Engineer: The target is PTS transporter subunit EIIB from Fusobacterium, perhaps only one domain of it, and the binder is a nanobody. Both are numbered sequentially along the chains given here.
Target sequence: MKFFKNLFSKLNTEKNLDLDTVGDDMLLVIAKEYIEALGGKENIKNIYSCSTRLRVCLKENKIEKDKLIEKGAKKIIDLDDFNYQIVIGEKAIKLEENINRYLR
Starting binder sequence: QVQLVESGGGVVQTGDSLMLSCTVSGHTFGKYIVGWFRQTPRKQREFVAAIAPRFDFTIYGNSVKGRFTVSRDNAKNMVYLRMNSLKPEDTAVYFCAVSVSYGGSFSNPNSYDYWGQGTQVTVSS

Here is the predicted structure of the unmutated complex.
């Protein structure tokens, strides 16, 4: 009980999702969160993974960076107004696969 | 504190349909993942279905896919499990559970923070 309360208290102070804790099935819903934060399916020109990053080209600059960070992105790198790299970590490939499944 | 109350269990015949309800008390029902699990004596809890708070996202255990449907009514703080084409092997105590975060897996009971008392479903031959 006391150990769980301490763990529970630590979890309550963390605002951002740790993708290392997220199972494959929950990554399916995280992919939908990412699509929405990128401005919706129609705003994504293309998206793919490279190592630990998502590389995305948007049609319009509608990126909700705070939402991406909240849902486990570690960092967002602006290449220009429409091109971004999203640092994910080890889950990048699976997350990209899920996103592109929804886009097709 | 989050409290969950299942209802709608009972005794039915093979091939019947039944709908379970889970009433979830708490301040942020609309943010909770709600899962359904079932348990028979001498077995671990089996994942049945889950519904995420957004996108009408649902996921089902392989043994119930195509027969069971989970849905939620945020205005009433309720989640429903409609069970069609019931079989004797669906006989179990059914539990609803909530997870307050996306950490973990829909199908893992350890990912859920609060559990209901359970409701018995018995499917006769």
């Amino acid at each position: 009980m006391k150990f769980f309360k301490n763990l529970f208290s630590k979890l309550n102070t963390e605002k951002n999702l740790d993708l290392d804790t997220v199972g494959d099935d929950m990554l399916l819903v995280i992919a939908k969160e990412y699509i929405e934060a990128l401005g919706g399916k129609e705003n994504i020109k293309n998206i793919y993974s490279c190592s630990t990053r998502l590389r995305v080209c948007l049609k319009e600059n509608k990126i909700e960076k705070d939402k991406l960070i909240e849902k486990g992105a570690k960092k967002i790198i602006d290449l220009d107004d429409f091109n971004y790299q999203i640092v994910i970590g080890e889950k990048a490939i699976k997350l990209e696969e899920n996103i592109n499944r929804y886009l097709r | 504190q989050v409290q969950l109350v299942e209802s709608g269990g009972g005794v039915v015949q093979t091939g019947d349909s039944l709908m379970l309800s889970c009433t979830v008390s708490g301040h942020t029902f609309g943010k909770y993942i709600v899962g359904w699990f079932r348990q028979t004596p001498r077995k671990q809890r089996e994942f049945v279905a889950a519904i995420a708070p957004r996108f009408d996202f649902t996921i089902y255990g392989n043994s119930v896919k195509g027969r069971f449907t989970v849905s939620r009514d945020n205005a009433k703080n309720m989640v429903y499990l409609r069970m069609n084409s019931l079989k004797p092997e669906d006989t179990a105590v059914y539990f609803c559970a909530v997870s307050v975060s996306y950490g973990g897996s829909f199908s893992n009971p350890n990912s859920y923070d609060y559990w209901g008392q359970g409701t018995q479903v018995t499917v006769s031959s």
How does the starting design sit?

Analyst: Its three CDRs cover a mostly helical face of the target. Y102, in CDR3, packs against the target's L17, M26, V29 and I30, and F106 against D25, M26 and V29. In CDR2, F57 covers L28 and V29, F55 reaches V29, K32 and E33, and A52 meets V29. I33 in CDR1 adds contact with M26. Around this greasy center lie polar contacts: R54 forms salt bridges with E33 and E36, S105 hydrogen-bonds to D25, and the backbones of G104 and F106 bond to T21 and G23, and to D25.

Engineer: Are these structures and outcomes measured?

Analyst: No, both are computed. The effects on binding are predictions drawn from modeled structures, and no experiment has tested them.

Engineer: Step 1 is F57W/G104N. F57 covers L28 and V29, and G104 pairs backbone to backbone with T21 and G23. Could you give me your best estimate of whether this strengthens, weakens or preserves binding?

Analyst: Weakens, by this estimate, so the reference stays as it was. The pose shifts. W57 keeps V29 but not L28, and N104 keeps only the G23 bond. Y102 gains contact and a hydrogen bond with E33, while R54 loses both its salt bridges. Losing those charge pairs probably costs more than Y102 gains, though the two edits can't be separated.

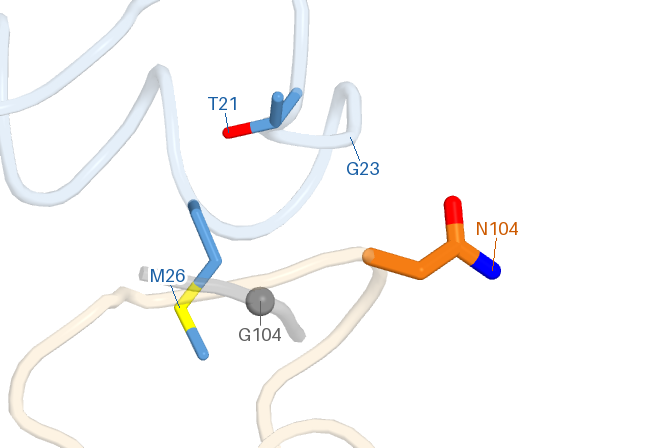
Close-up of G104N, with the old side chain gray, the new one orange and the target's T21, G23 and M26 blue. These views use one predicted model apiece and draw its polar contacts as dashes; some don't hold up in repeat predictions, and the text doesn't count them.

Engineer: Step 2 is F55L/Y102L/G103F. F55 touches V29, K32 and E33; Y102 packs against L17, M26, V29 and I30; G103 makes only light contact with L17, T21 and M26. Does this undermine what the reference already does well?

Analyst: Yes, it is predicted to undermine it, and badly. The reference is unchanged. The model finds no placement it trusts, so there are no new contacts to read. One likely factor is that two aromatic rings give way to smaller leucines, but G103F changes at the same time.

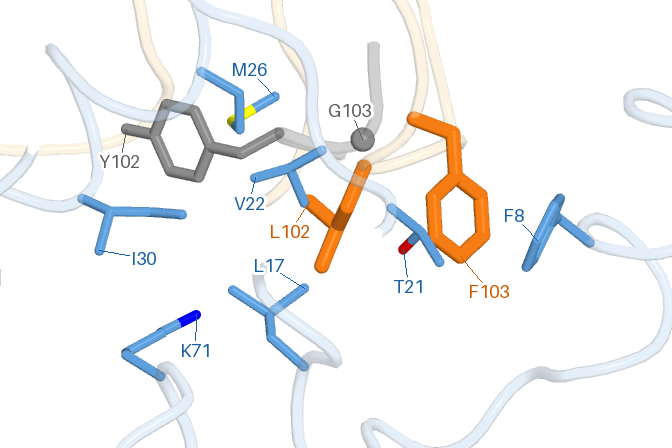
Close-up of Y102L and G103F beside the target's F8, L17, T21, V22, M26, I30 and K71.

Engineer: Step 3 is F57Y/G104P/F106P. F57 sits on L28 and V29, G104 bonds to the backbones of T21 and G23, and F106 packs against D25, M26 and V29 with a backbone hydrogen bond to D25. What happens to affinity?

Analyst: Affinity is expected to fall, and the reference holds. In a shifted pose, Y57 touches V29, K32 and the target's own Y102. P104 has only slight contact left, and P106 keeps D25 and M26 but not the backbone bond. K31 gains a salt bridge with E70 and a backbone bond to K71, while R54 loses E33. Proline is poorly suited to backbone hydrogen bonding, which probably contributes.

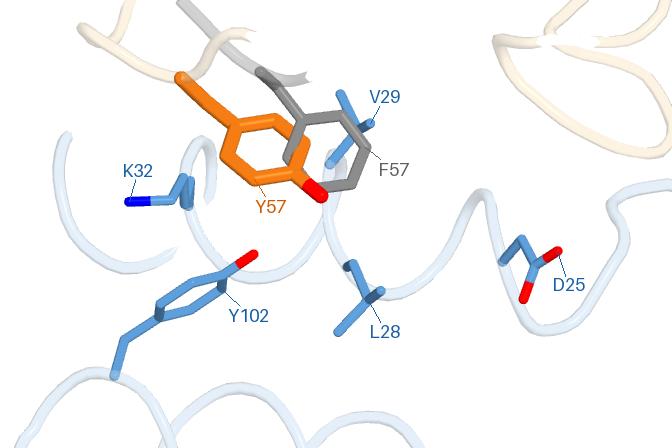
Close-up of F57Y with the target's D25, L28, V29, K32 and Y102.

Engineer: Step 4 is R54K/F55T. R54 forms salt bridges with E33 and E36, and F55 packs against V29, K32 and E33. Compare this variant with the reference: which binds more tightly?

Analyst: The reference does, by a wide predicted margin, so it stays. K54 now lies near the target's K67, and T55 touches only K32. The pose moves: K31 pairs with E70, but G104 loses its bonds to T21 and G23, and S105 loses D25. Two positive charges near each other repel, which probably makes K54 a poor stand-in for arginine here. The share due to F55T is unknown.

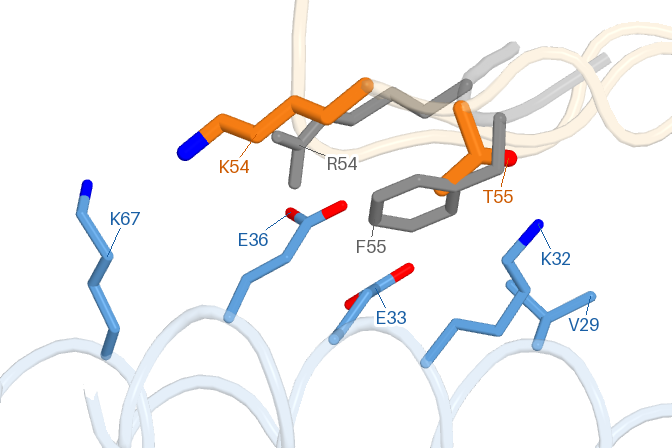
Close-up of R54K and F55T with the target's V29, K32, E33, E36 and K67.

Engineer: Step 5 is F55L/Y102G/G104D/S107I. F55 and Y102 supply the packing already described, G104 the backbone bonds to T21 and G23, and S107 slight contact with D25. Describe the consequence.

Analyst: Decline, as modeled, and a large one; the reference is kept. No reliable pose emerges. Glycine has no side chain to replace the packing of Y102, a likely contributor, but four edits change together and none can be singled out.

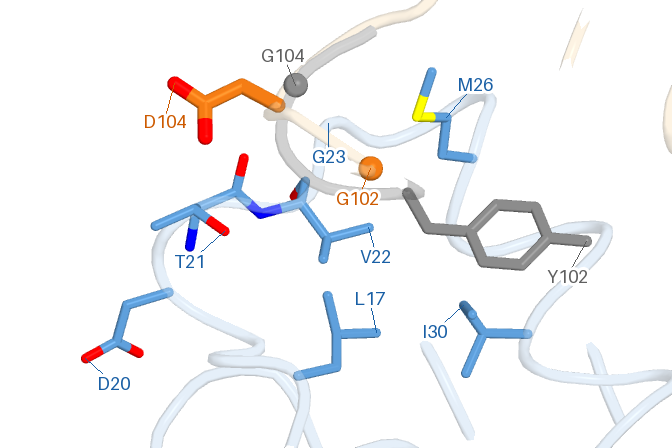
Close-up of Y102G and G104D, the variant laid onto the earlier design's pose, with the target's L17, D20, T21, V22, G23, M26 and I30.

Engineer: Step 6 is F55H/S105L. F55 touches V29, K32 and E33, and S105 hydrogen-bonds to D25. In which direction does affinity shift?

Analyst: Downward; affinity likely drops a long way, and the reference remains. Again the model can't settle on a binding position. Leucine's side chain cannot hydrogen-bond to D25 as serine's does, which may explain part of the loss. The effect of F55H is not isolated.

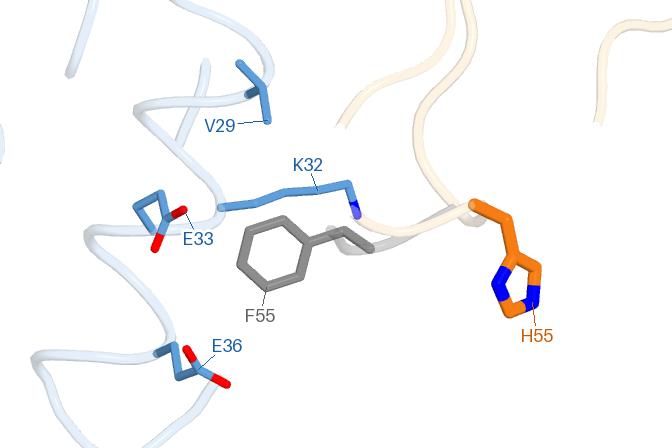
Close-up of F55H, the variant laid onto the earlier design's pose, with the target's V29, K32, E33 and E36.

Engineer: Step 7 is I33V/F55S/G104D/S107G. I33 rests on M26, F55 on V29, K32 and E33; G104 bonds to T21 and G23, and S107 lightly meets D25. Does this strengthen, weaken or preserve binding?

Analyst: Weakens, by this estimate, and severely, so nothing is carried forward. The predicted placement is too uncertain to list contacts. Serine is far too small to replace the packing of phenylalanine at 55, a plausible part of the cause among four edits.

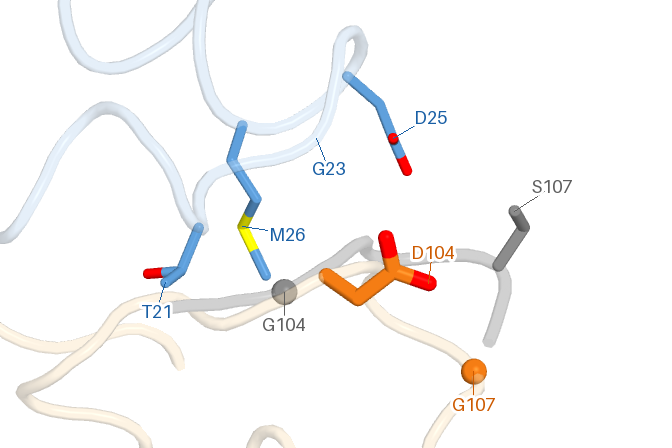
Close-up of G104D and S107G with the target's T21, G23, D25 and M26.

Engineer: Step 8 is T28S/G30S, both in CDR1. Neither old residue has a steady contact with the target. Does this undermine what the reference does well?

Analyst: No, it is predicted to build on it. T28S/G30S becomes the new reference. Neither new serine has a steady target contact either, so the contacts don't explain the gain.

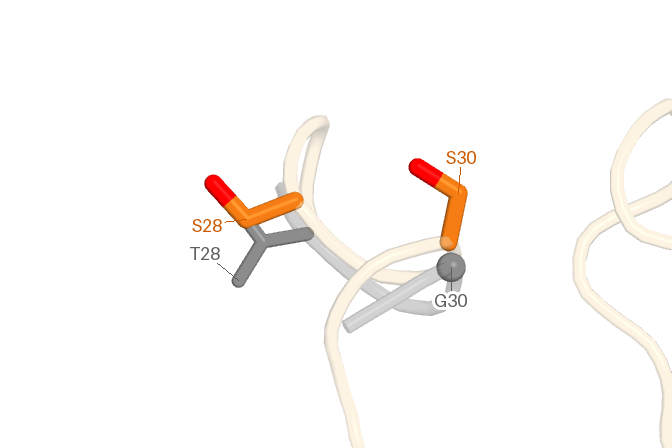
Close-up of T28S and G30S, where no target residue is close enough to be drawn.

Engineer: Step 9 is R54Y/Y102F/G103D/S111Q on that new reference. R54 pairs with E33 and E36, Y102 packs against L17, M26, V29 and I30, G103 lies lightly against L17, T21, V22 and M26, and S111 has a backbone hydrogen bond to K10. What happens to affinity?

Analyst: Affinity is expected to fall steeply, and the step 8 design stays as the reference. No dependable pose is found. Tyrosine lacks the positive charge that R54 offers to E33 and E36, a likely contributor, though the other three edits may matter as much.

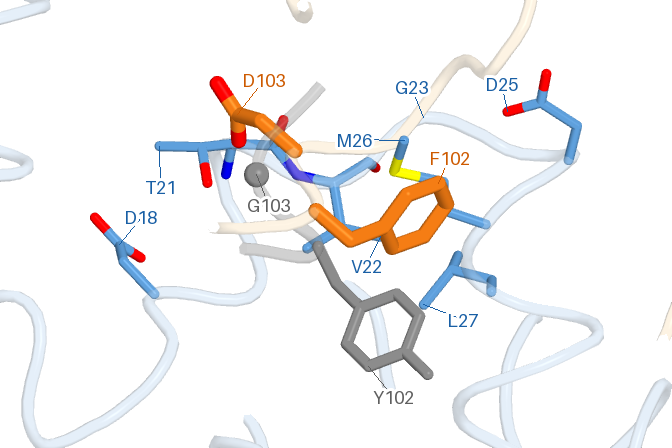
Close-up of Y102F and G103D, the variant laid onto the earlier design's pose, with the target's D18, T21, V22, G23, D25, M26 and L27.

Engineer: Step 10 is F55Y/F106M. F55 now touches K32 and E33. F106 packs against D25, M26 and V29 and bonds to D25 through its backbone. Which binds more tightly, the variant or the reference?

Analyst: The reference, by a large predicted margin, so it is retained. The model gives no trustworthy placement. Tyrosine and methionine can both still pack against a greasy surface, so simple chemistry doesn't account for so large a drop.

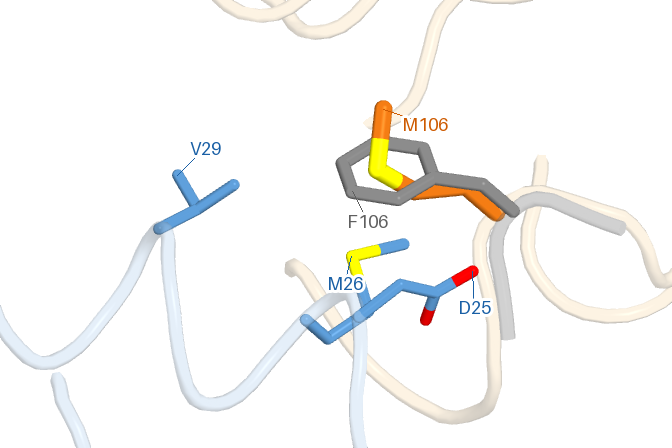
Close-up of F106M with the target's D25, M26 and V29.

Engineer: Step 11 is F55L/F57Y/S99G/G103D. F55 touches K32 and E33; F57 covers L28, V29 and K32; S99 has no steady contact; G103 lies lightly against L17, T21, V22 and M26. The consequence?

Analyst: Decline, in the model's view, and a steep one. The reference is untouched. With no settled pose, there are no contacts to compare. G103D puts a charge beside mostly uncharged, partly greasy residues, which may hurt, but the edits are not separated.

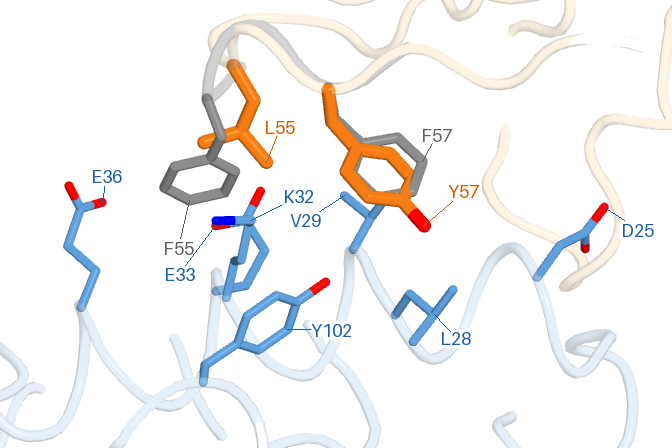
Close-up of F55L and F57Y, the variant laid onto the earlier design's pose, with the target's D25, L28, V29, K32, E33, E36 and Y102.

Engineer: Step 12 is S28T/S99R/N108D, which returns position 28 to its starting residue. None of the three old residues has a steady target contact. In which direction does affinity shift?

Analyst: Upward; affinity likely rises, and all three edits are carried forward with G30S. R99 gains only slight contact with M26, and positions 28 and 108 still have no steady contact. A52 loses V29, and D113 loses a salt bridge with K10. The contacts therefore don't explain the improvement.

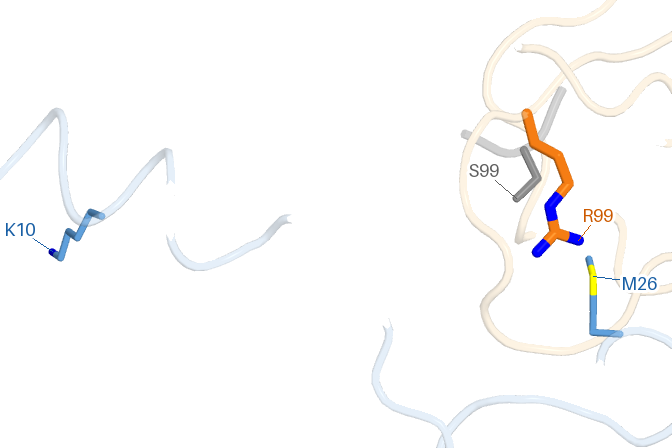
Close-up of S99R with the target's K10 and M26.

Engineer: Step 13 is P53V/F55Y/F57I/F106M. P53 has no steady contact. F55 touches K32, E33 and E36, F57 covers L28, V29 and K32, and F106 packs against D25, M26 and V29 with its backbone bond to D25. Does this strengthen, weaken or preserve binding?

Analyst: Strengthens, by this estimate, and all four edits join the reference. Y55 packs against V29, K32, E33 and E36 and hydrogen-bonds to both glutamates. I57 keeps its predecessor's contacts; M106 keeps the backbone bond but not V29. A52 regains V29, and Y102 gains E33, though R54 loses its salt bridge there. Tyrosine's hydroxyl probably helps beside the glutamates. Yet F55Y/F106M fared badly in step 10, so the benefit seems to depend on the surrounding sequence.

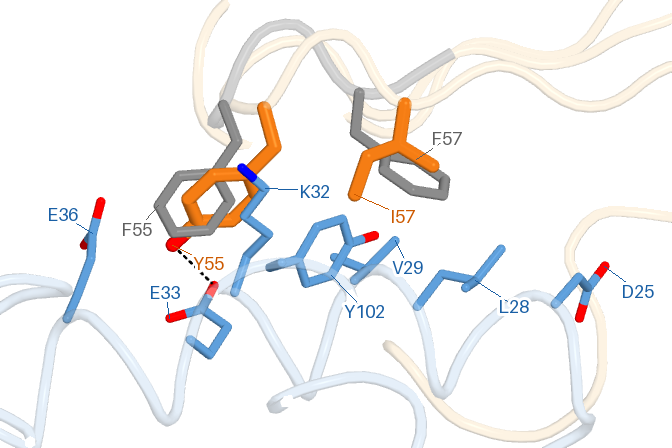
Close-up of F55Y and F57I with the target's D25, L28, V29, K32, E33, E36 and Y102.

Engineer: Step 14 is G104E/S105T. G104 pairs with the backbones of T21 and G23, and S105 hydrogen-bonds to D25. Does this undermine the reference?

Analyst: Yes, it is predicted to undermine it heavily, and the reference stands. E104 keeps the G23 bond but loses T21, while T105 still bonds to D25. A bulky, negatively charged side chain in a loop that meets D25 is a likely problem, though S105T is not ruled out.

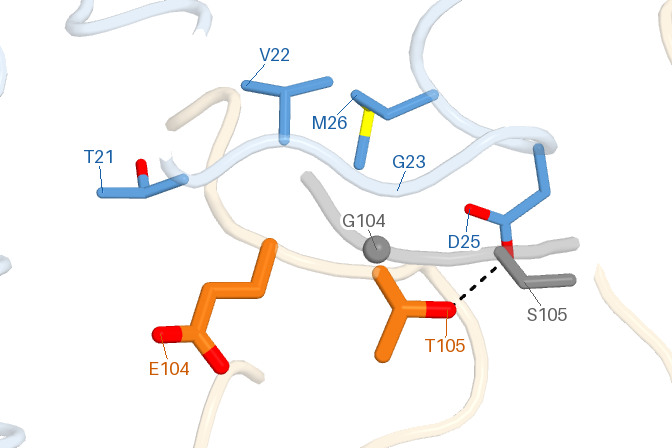
Close-up of G104E and S105T with the target's T21, V22, G23, D25 and M26.

Engineer: Step 15 is I57V/R99S, which puts serine back at 99. I57 packs against L28, V29 and K32, and R99 only lightly meets M26. What happens to affinity?

Analyst: Affinity is expected to rise, and both edits are carried forward. V57 keeps V29 and K32, and S99 has no steady contact. M106 now reaches V29, and S107 hydrogen-bonds to D25 through both backbone and side chain. In exchange, Y55 loses its packing on E36, and Y102 loses its hydrogen bond to E33 and its contact with K71. The new polar bonds to D25 may help, but the contacts show a trade rather than a clear cause.

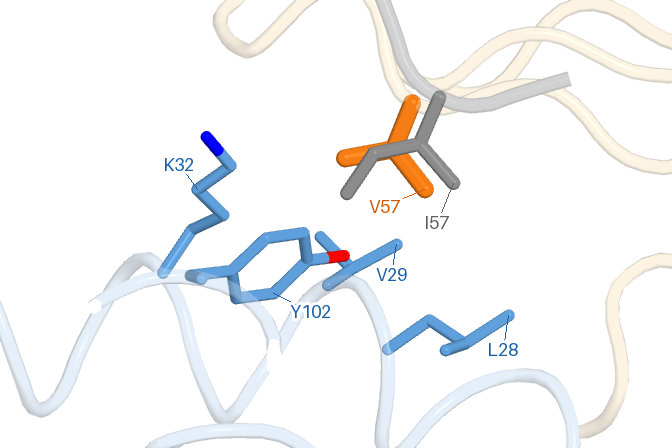
Close-up of I57V with the target's L28, V29, K32 and Y102.

Engineer: Step 16 is V57S/Y102I. V57 packs against V29 and K32, and Y102 against L17, M26, V29 and E33. Which binds more tightly?

Analyst: The reference, by prediction, so it stays. S57 touches only L28, and I102 keeps L17 and M26 but loses V29 and E33. R54 regains its salt bridge with E33, and Y55 its contact with E36. Small, polar serine probably suits this greasy patch less well than valine, with Y102I a possible second cause.

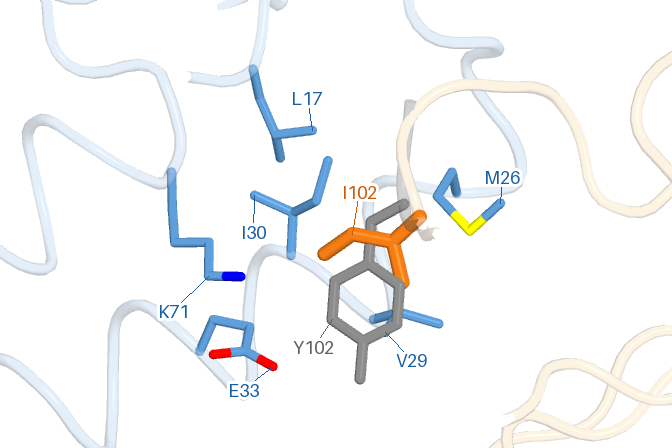
Close-up of Y102I with the target's L17, M26, V29, I30, E33 and K71.

Engineer: Step 17 is A52D/Y102H/S105N. A52 packs against V29, Y102 against L17, M26, V29 and E33, and S105 hydrogen-bonds to D25. One word?

Analyst: Decline, by this estimate, and a severe one; the reference is kept. The binder adopts a different pose. D52 meets M26, H102 touches only T21, and the side chain of N105 bonds to the backbones of D24 and D25. A charged aspartate is probably a poor match for the greasy surface that A52 faced, but the edits come as a set.

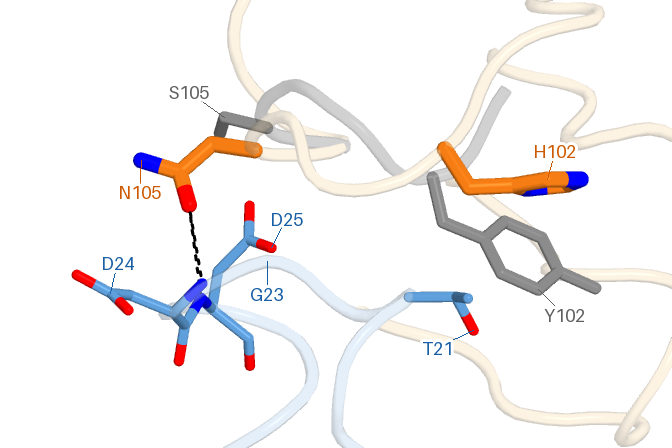
Close-up of Y102H and S105N, the old binder laid onto the new pose, with the target's T21, G23, D24 and D25.

Engineer: Which design is the overall best, then?

Analyst: The one from step 15, predicted to bind far better than the start. It differs from it by G30S/P53V/F55Y/F57V/F106M/N108D.
Best binder sequence: QVQLVESGGGVVQTGDSLMLSCTVSGHTFSKYIVGWFRQTPRKQREFVAAIAVRYDVTIYGNSVKGRFTVSRDNAKNMVYLRMNSLKPEDTAVYFCAVSVSYGGSMSDPNSYDYWGQGTQVTVSS
In its modeled interface, Y102 covers L17, M26, V29 and E33, with I33, A52, V57 and M106 around it on the greasy surface. Y55 bonds to E33 and E36, R54 pairs with E36, and S105, M106 and S107 all bond to D25.

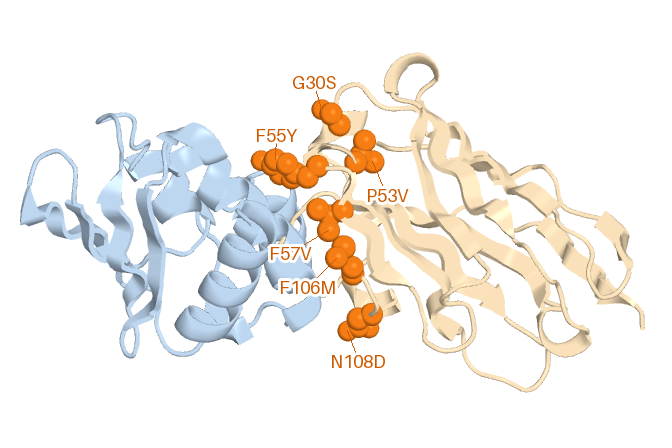
The whole final complex, target pale blue and binder pale orange, with the side chains that differ from the start as orange spheres.

Engineer: What does this target want from a binder?

Analyst: The predictions favor a greasy center with polar contacts at its edges. At 102, keep tyrosine: leucine, glycine, phenylalanine, isoleucine and histidine all appear in losing sets, though never alone. At 55, a large aromatic looks best. Tyrosine can also bond to E33 and E36, but it wins in one set and loses in another; leucine, threonine, histidine and serine appear only in losing ones.

At 57, valine or isoleucine fits the patch around V29, while tryptophan, tyrosine and serine come with losses. At 54, arginine suits the glutamates better than lysine or tyrosine. Keep glycine at 104, where asparagine, proline, aspartate and glutamate all accompany declines, and serine at 105, facing D25. At 106, methionine can work but proline looks poor.

Avoid negative charge at 52, 103 and 104, bearing in mind that each such edit was tried in company. Lastly, changes at 30 and 108, away from any steady contact, accompany predicted gains that the contacts leave unexplained.